# Antibody Fv variants against a Clostridia 50S ribosomal protein L7ae-like protein

Target sequence: MLDELKNGRKTVGIKQSLKAVEAGTARLLFIAKDADEKVVGNLKVLAQNSSIEIVYVDTMKQLGKACGIEVGASAACLLK

Starting Fv, with heavy and light chains each numbered sequentially: VH: EVQLVQSGAEVKKPGSSVKVSCKASGGSSDLNLYSWVRQAPGQGLEWMGAILLIFDLTNYAQKFQGRVTITADESTSTAYMELSSLRSEDTAVYYCARRNLLTNSPDYWGQGTLVTVSS VL: NFMLTQPHSVSESPGKTVTISCTRSSGSIGSNSVQWYQQRPGSAPTTVIYENNKRPSGVPDRFSGSIDSSSNSASLTISGLKTEDEADYYCQSYAGNVMKAVFGGGTKLTVL

Nothing was measured in the laboratory; all structures and effects on binding were model predictions.

## The heavy-chain loops and CDR-L1

In round 1, with heavy L57W and light S31D, predicted binding weakened sharply. Heavy L57 had only grazed target V55 through D58, and light S31 had lain at the edge of target Q48 and S51. The variant could not be placed reliably on the target, so neither the added bulk nor the new charge could be singled out.

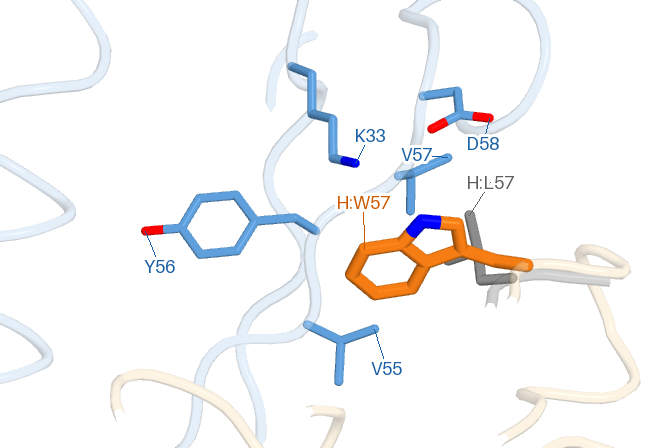
Heavy L57W is shown with the old side chain gray, the new one orange, and target K33 and V55 through D58 blue. In every panel, a dashed line is a polar contact in that particular model; the description keeps to bonds found in a majority of the models.

Relative to the parent sequence, heavy S29H and D30S in round 2 left the modelled interaction about as strong, and were not kept. Heavy position 29 exchanged a hydrogen bond to target E4 for packing against it. Heavy S30 gave up the aspartate's packing on target M1 and L2 but hydrogen-bonded to E4 and the M1 backbone, which may have compensated.

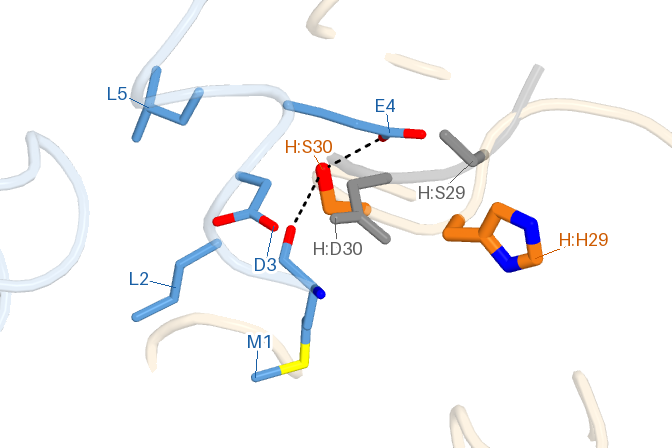
Heavy S29H and D30S appear with target M1 through L5.

Binding after heavy L31I and L102D, in round 3, was predicted to fall. Heavy L31 had rested against target L5 and F30, and heavy L102 against target E4 and L78. No dependable pose emerged, so repulsion between the aspartate and target E4 remained only one possible cause.

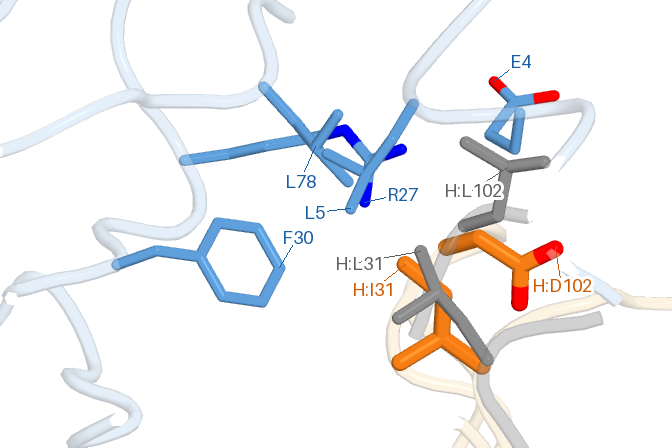
Heavy L31I and L102D appear with target E4, L5, R27, F30 and L78.

For heavy L102A in round 4, the computed result was tighter binding. Alanine no longer reached target L78 but kept the packing on E4 and the backbone hydrogen bond to R27. Heavy S28 and D30 gained backbone pairing with target L2, while heavy F55 and L101 lost hydrogen bonds to target Q62 and R27. A small, uncharged side chain may have let CDR-H1 settle against the target's N-terminus. This variant became the parent sequence.

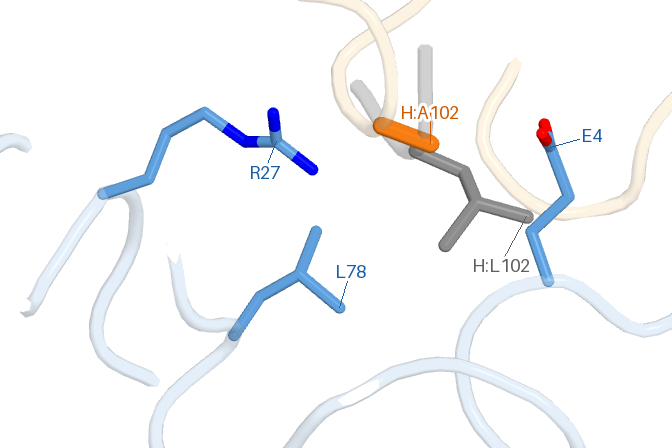
Heavy L102A appears with target E4, R27 and L78.

In round 5, heavy L57V and light G30K were predicted to strongly disfavor complex formation. Heavy V57 remained peripheral and light K30 kept the backbone hydrogen bond to target S51, so local contacts explained little. Elsewhere, heavy S28 lost its hold on target M1 and L2, which may have contributed.

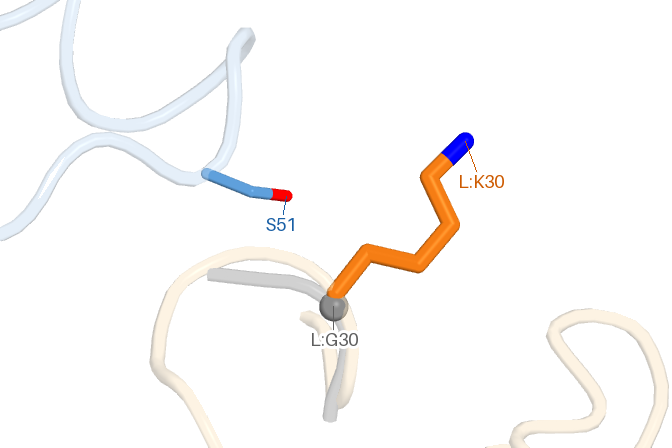
Light G30K appears with target S51.

With heavy T103R in round 6, predicted binding improved. Threonine had made no lasting contact, whereas arginine formed a salt bridge with target E4. Its length and positive charge probably suited a carboxylate beyond threonine's reach. The mutation was carried forward.

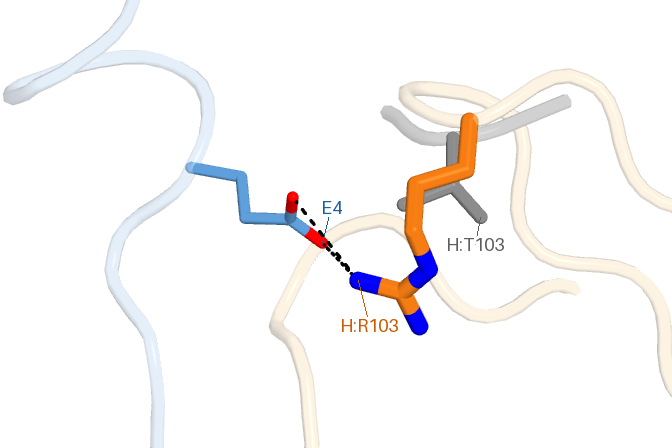
Heavy T103R appears with target E4.

Relative to the parent sequence, heavy L31K and F55Y in round 7 made the modelled interaction much weaker. Heavy L31 had packed against target E4, L5 and F30, and heavy F55 against target V57, Q62 and A66. Burying a charge or a hydroxyl on these largely nonpolar surfaces could have been costly, but there was no reliable pose to confirm it.

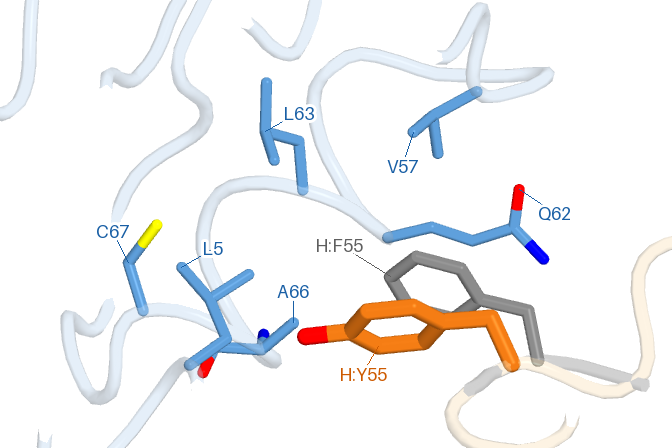
Heavy F55Y, overlaid on the parent's pose, appears with target L5, V57, Q62, L63, A66 and C67.

Predicted binding after heavy A102D and light G30S, in round 8, was greatly reduced. Light S30 preserved the backbone hydrogen bond to target S51, and heavy D102 still lay against target E4, bringing two acids together. Although new contacts formed elsewhere, heavy S28 and S29 lost hydrogen bonds to target L2 and E4. Charge repulsion would also fit round 3, but neither round isolated the aspartate.

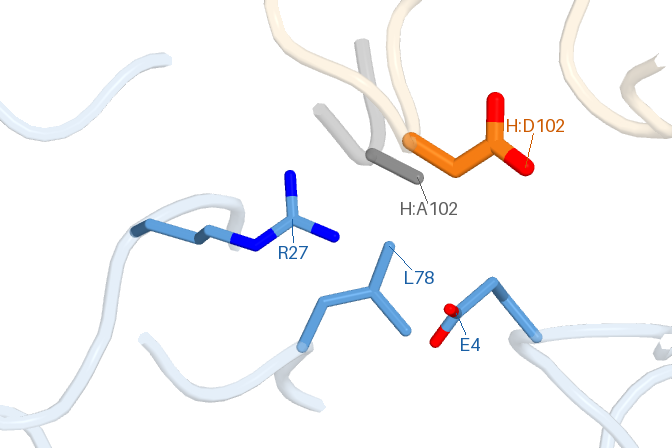
Heavy A102D appears with target E4, R27 and L78.

## CDR-L3, CDR-H2 and the target's strands

For light N97M in round 9, weaker binding was computed. Both side chains packed against target Y56, so the contacts did not account for the decline. The site may have preferred a short polar residue to a longer, nonpolar one.

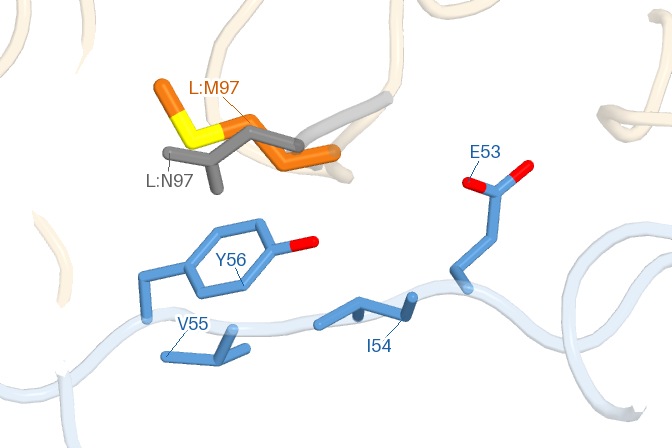
Light N97M appears with target E53 through Y56.

In round 10, heavy I54L and light S31F were predicted to favor complex formation. Heavy I54 had packed against target L5, whereas leucine only skimmed L5, F30 and A66. Light F31 lay against target Q48, which serine had hardly reached. The added aromatic surface was a plausible source of the gain, though the mutations were not tested separately. Both entered the parent sequence.

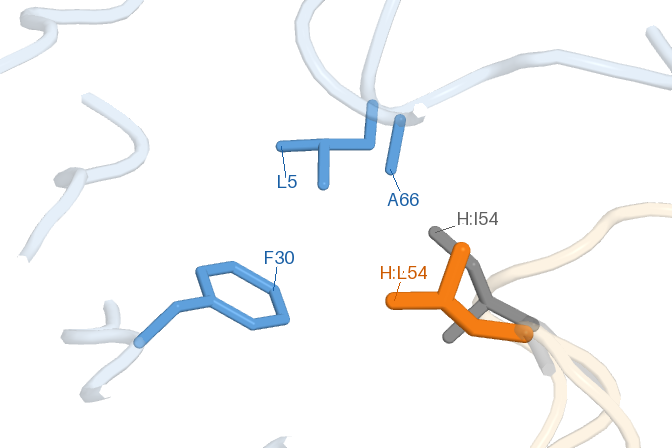
Heavy I54L appears with target L5, F30 and A66.

## CDR-H1 and the target's N-terminus

With heavy S29M and R103F in round 11, predicted binding dropped steeply. Heavy S29 had hydrogen-bonded to target E4, and heavy R103 had formed a salt bridge with it. Methionine made no stable contact, phenylalanine only brushed target E4 and R27, and heavy L31 came off target L5. Depriving the glutamate of two polar partners probably drove the loss.

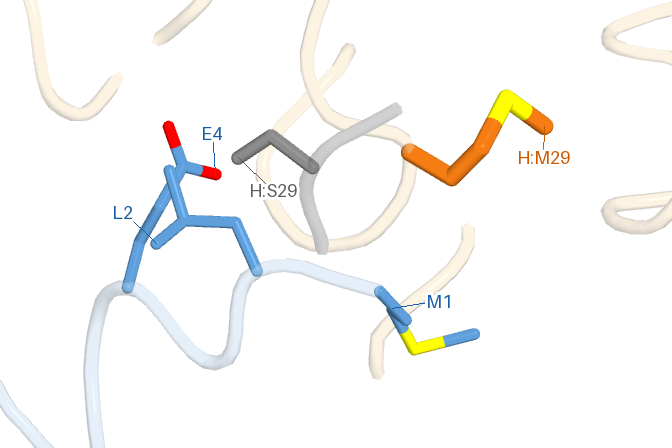
Heavy S29M appears with target M1, L2 and E4.

Relative to the parent sequence, heavy S28D in round 12 weakened the modelled interaction. Aspartate packed against target M1, which serine had only grazed, but heavy L31 lost its packing on target L5. Another negative charge may have been unwelcome in a loop facing target D3 and E4.

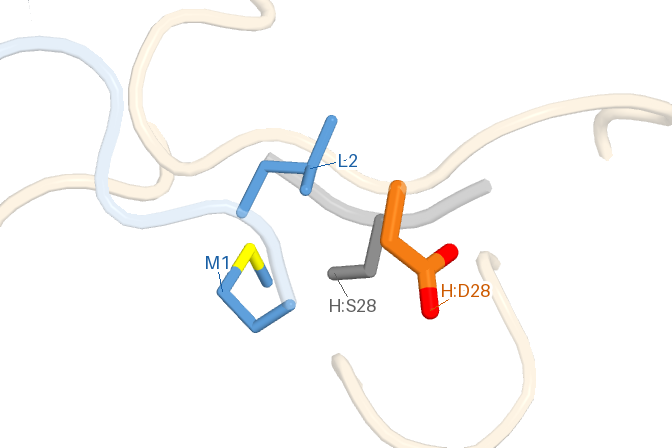
Heavy S28D appears with target M1 and L2.

## The target's E53 to Y56 stretch and N-terminal acids

Binding after light N97S and A101G, in round 13, was predicted to be essentially unchanged, and the parent sequence stood. Light S97 kept the contact with target Y56 and added a hydrogen bond to the I54 backbone, while light V98 lost its packing on target E53. Light position 101 had no persistent contact before or after.

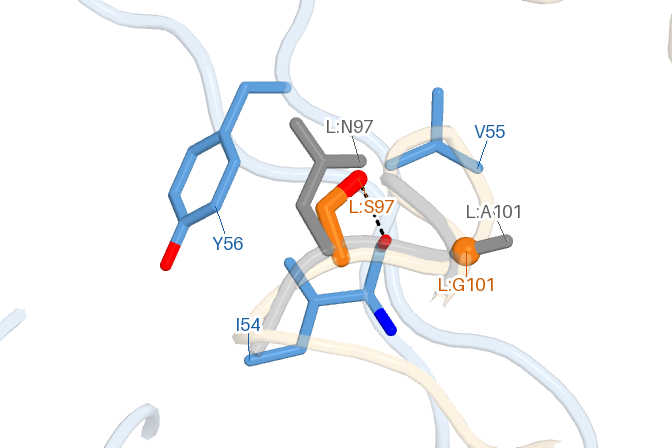
Light N97S and A101G appear with target I54, V55 and Y56.

For heavy D30N and light S33R in round 14, the model gave tighter binding. Heavy D30 had sat close to the like charge of target D3; asparagine hydrogen-bonded to D3 instead and kept the backbone pairing with L2. Light S33 had made a backbone hydrogen bond to target E53, whereas arginine formed a salt bridge with it and hydrogen-bonded to the S51 backbone. Heavy R99 also gained a salt bridge to target E53, although light N32 lost its hydrogen bond there. Better charge matching at either site could have explained the result, and both mutations were kept.

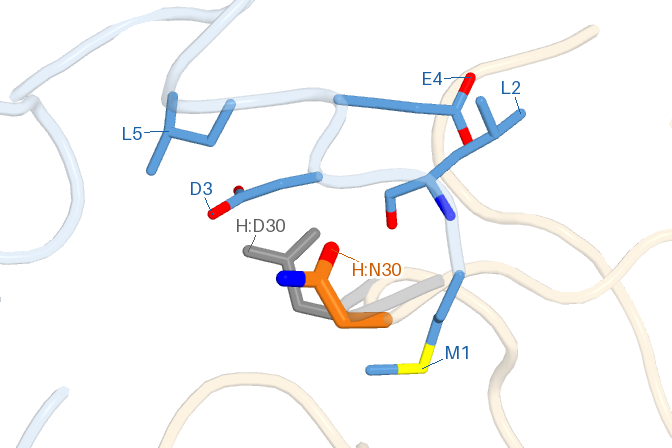
Heavy D30N appears with target M1 through L5.

In round 15, heavy S29D and light N97Y were predicted to heavily disfavor complex formation. Heavy position 29 traded its hydrogen bond to target E4 for packing on L2, and light Y97 touched target I54 as well as Y56. Heavy L31 lost contact with target E4, and heavy L54 with target L5 and F30. Either the acid or the bulky ring may have shifted the Fv.

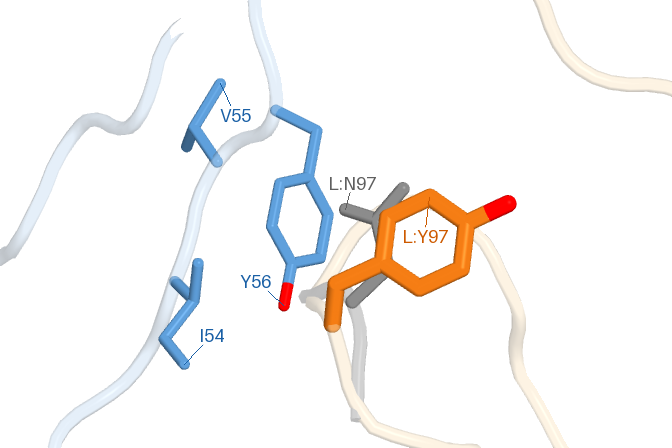
Light N97Y appears with target I54, V55 and Y56.

## The whole interface

The best design came from round 14 and was predicted to bind far better than the start, with a confidently modelled interface. It carried heavy D30N, I54L, L102A and T103R, and light S31F and S33R.

Its sequence: VH: EVQLVQSGAEVKKPGSSVKVSCKASGGSSNLNLYSWVRQAPGQGLEWMGAILLLFDLTNYAQKFQGRVTITADESTSTAYMELSSLRSEDTAVYYCARRNLARNSPDYWGQGTLVTVSS VL: NFMLTQPHSVSESPGKTVTISCTRSSGSIGFNRVQWYQQRPGSAPTTVIYENNKRPSGVPDRFSGSIDSSSNSASLTISGLKTEDEADYYCQSYAGNVMKAVFGGGTKLTVL

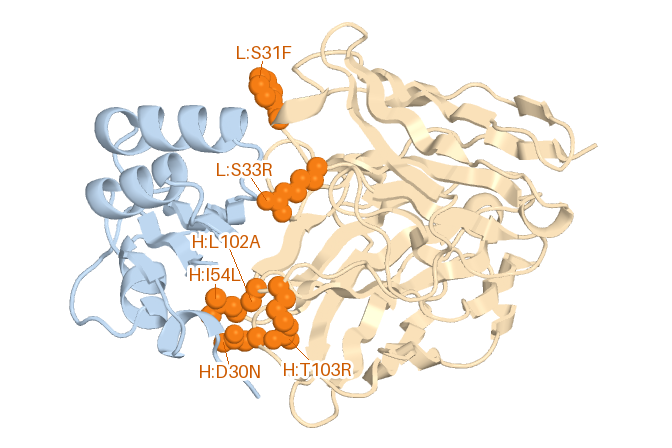
The final complex is shown with the target pale blue, the Fv pale orange and the mutated side chains as orange spheres.

The predictions favored polar or positive partners for the target's acids: heavy R103 and S29 for target E4, heavy N30 for target D3, and light R33 with heavy R99 for target E53. They also favored a small, uncharged residue at heavy 102 and a short polar one at light 97. Only the gains from heavy L102A and T103R were isolated.

The favored design placed nonpolar side chains at heavy 31, 52, 54, 55 and 101 over target L5, L28, F30, V55, V57 and A66, and an aromatic at light 31 against target Q48. Backbone hydrogen bonds tied heavy 28 and 30 to target L2, light 30 to target S51, and light 98 to target I54.

Largely on evidence from paired mutations, the predictions argued against acids at heavy 28, 29 and 102, added polarity at heavy 31 and 55, large residues at light 97, and nonpolar replacements for the polar partners of target E4.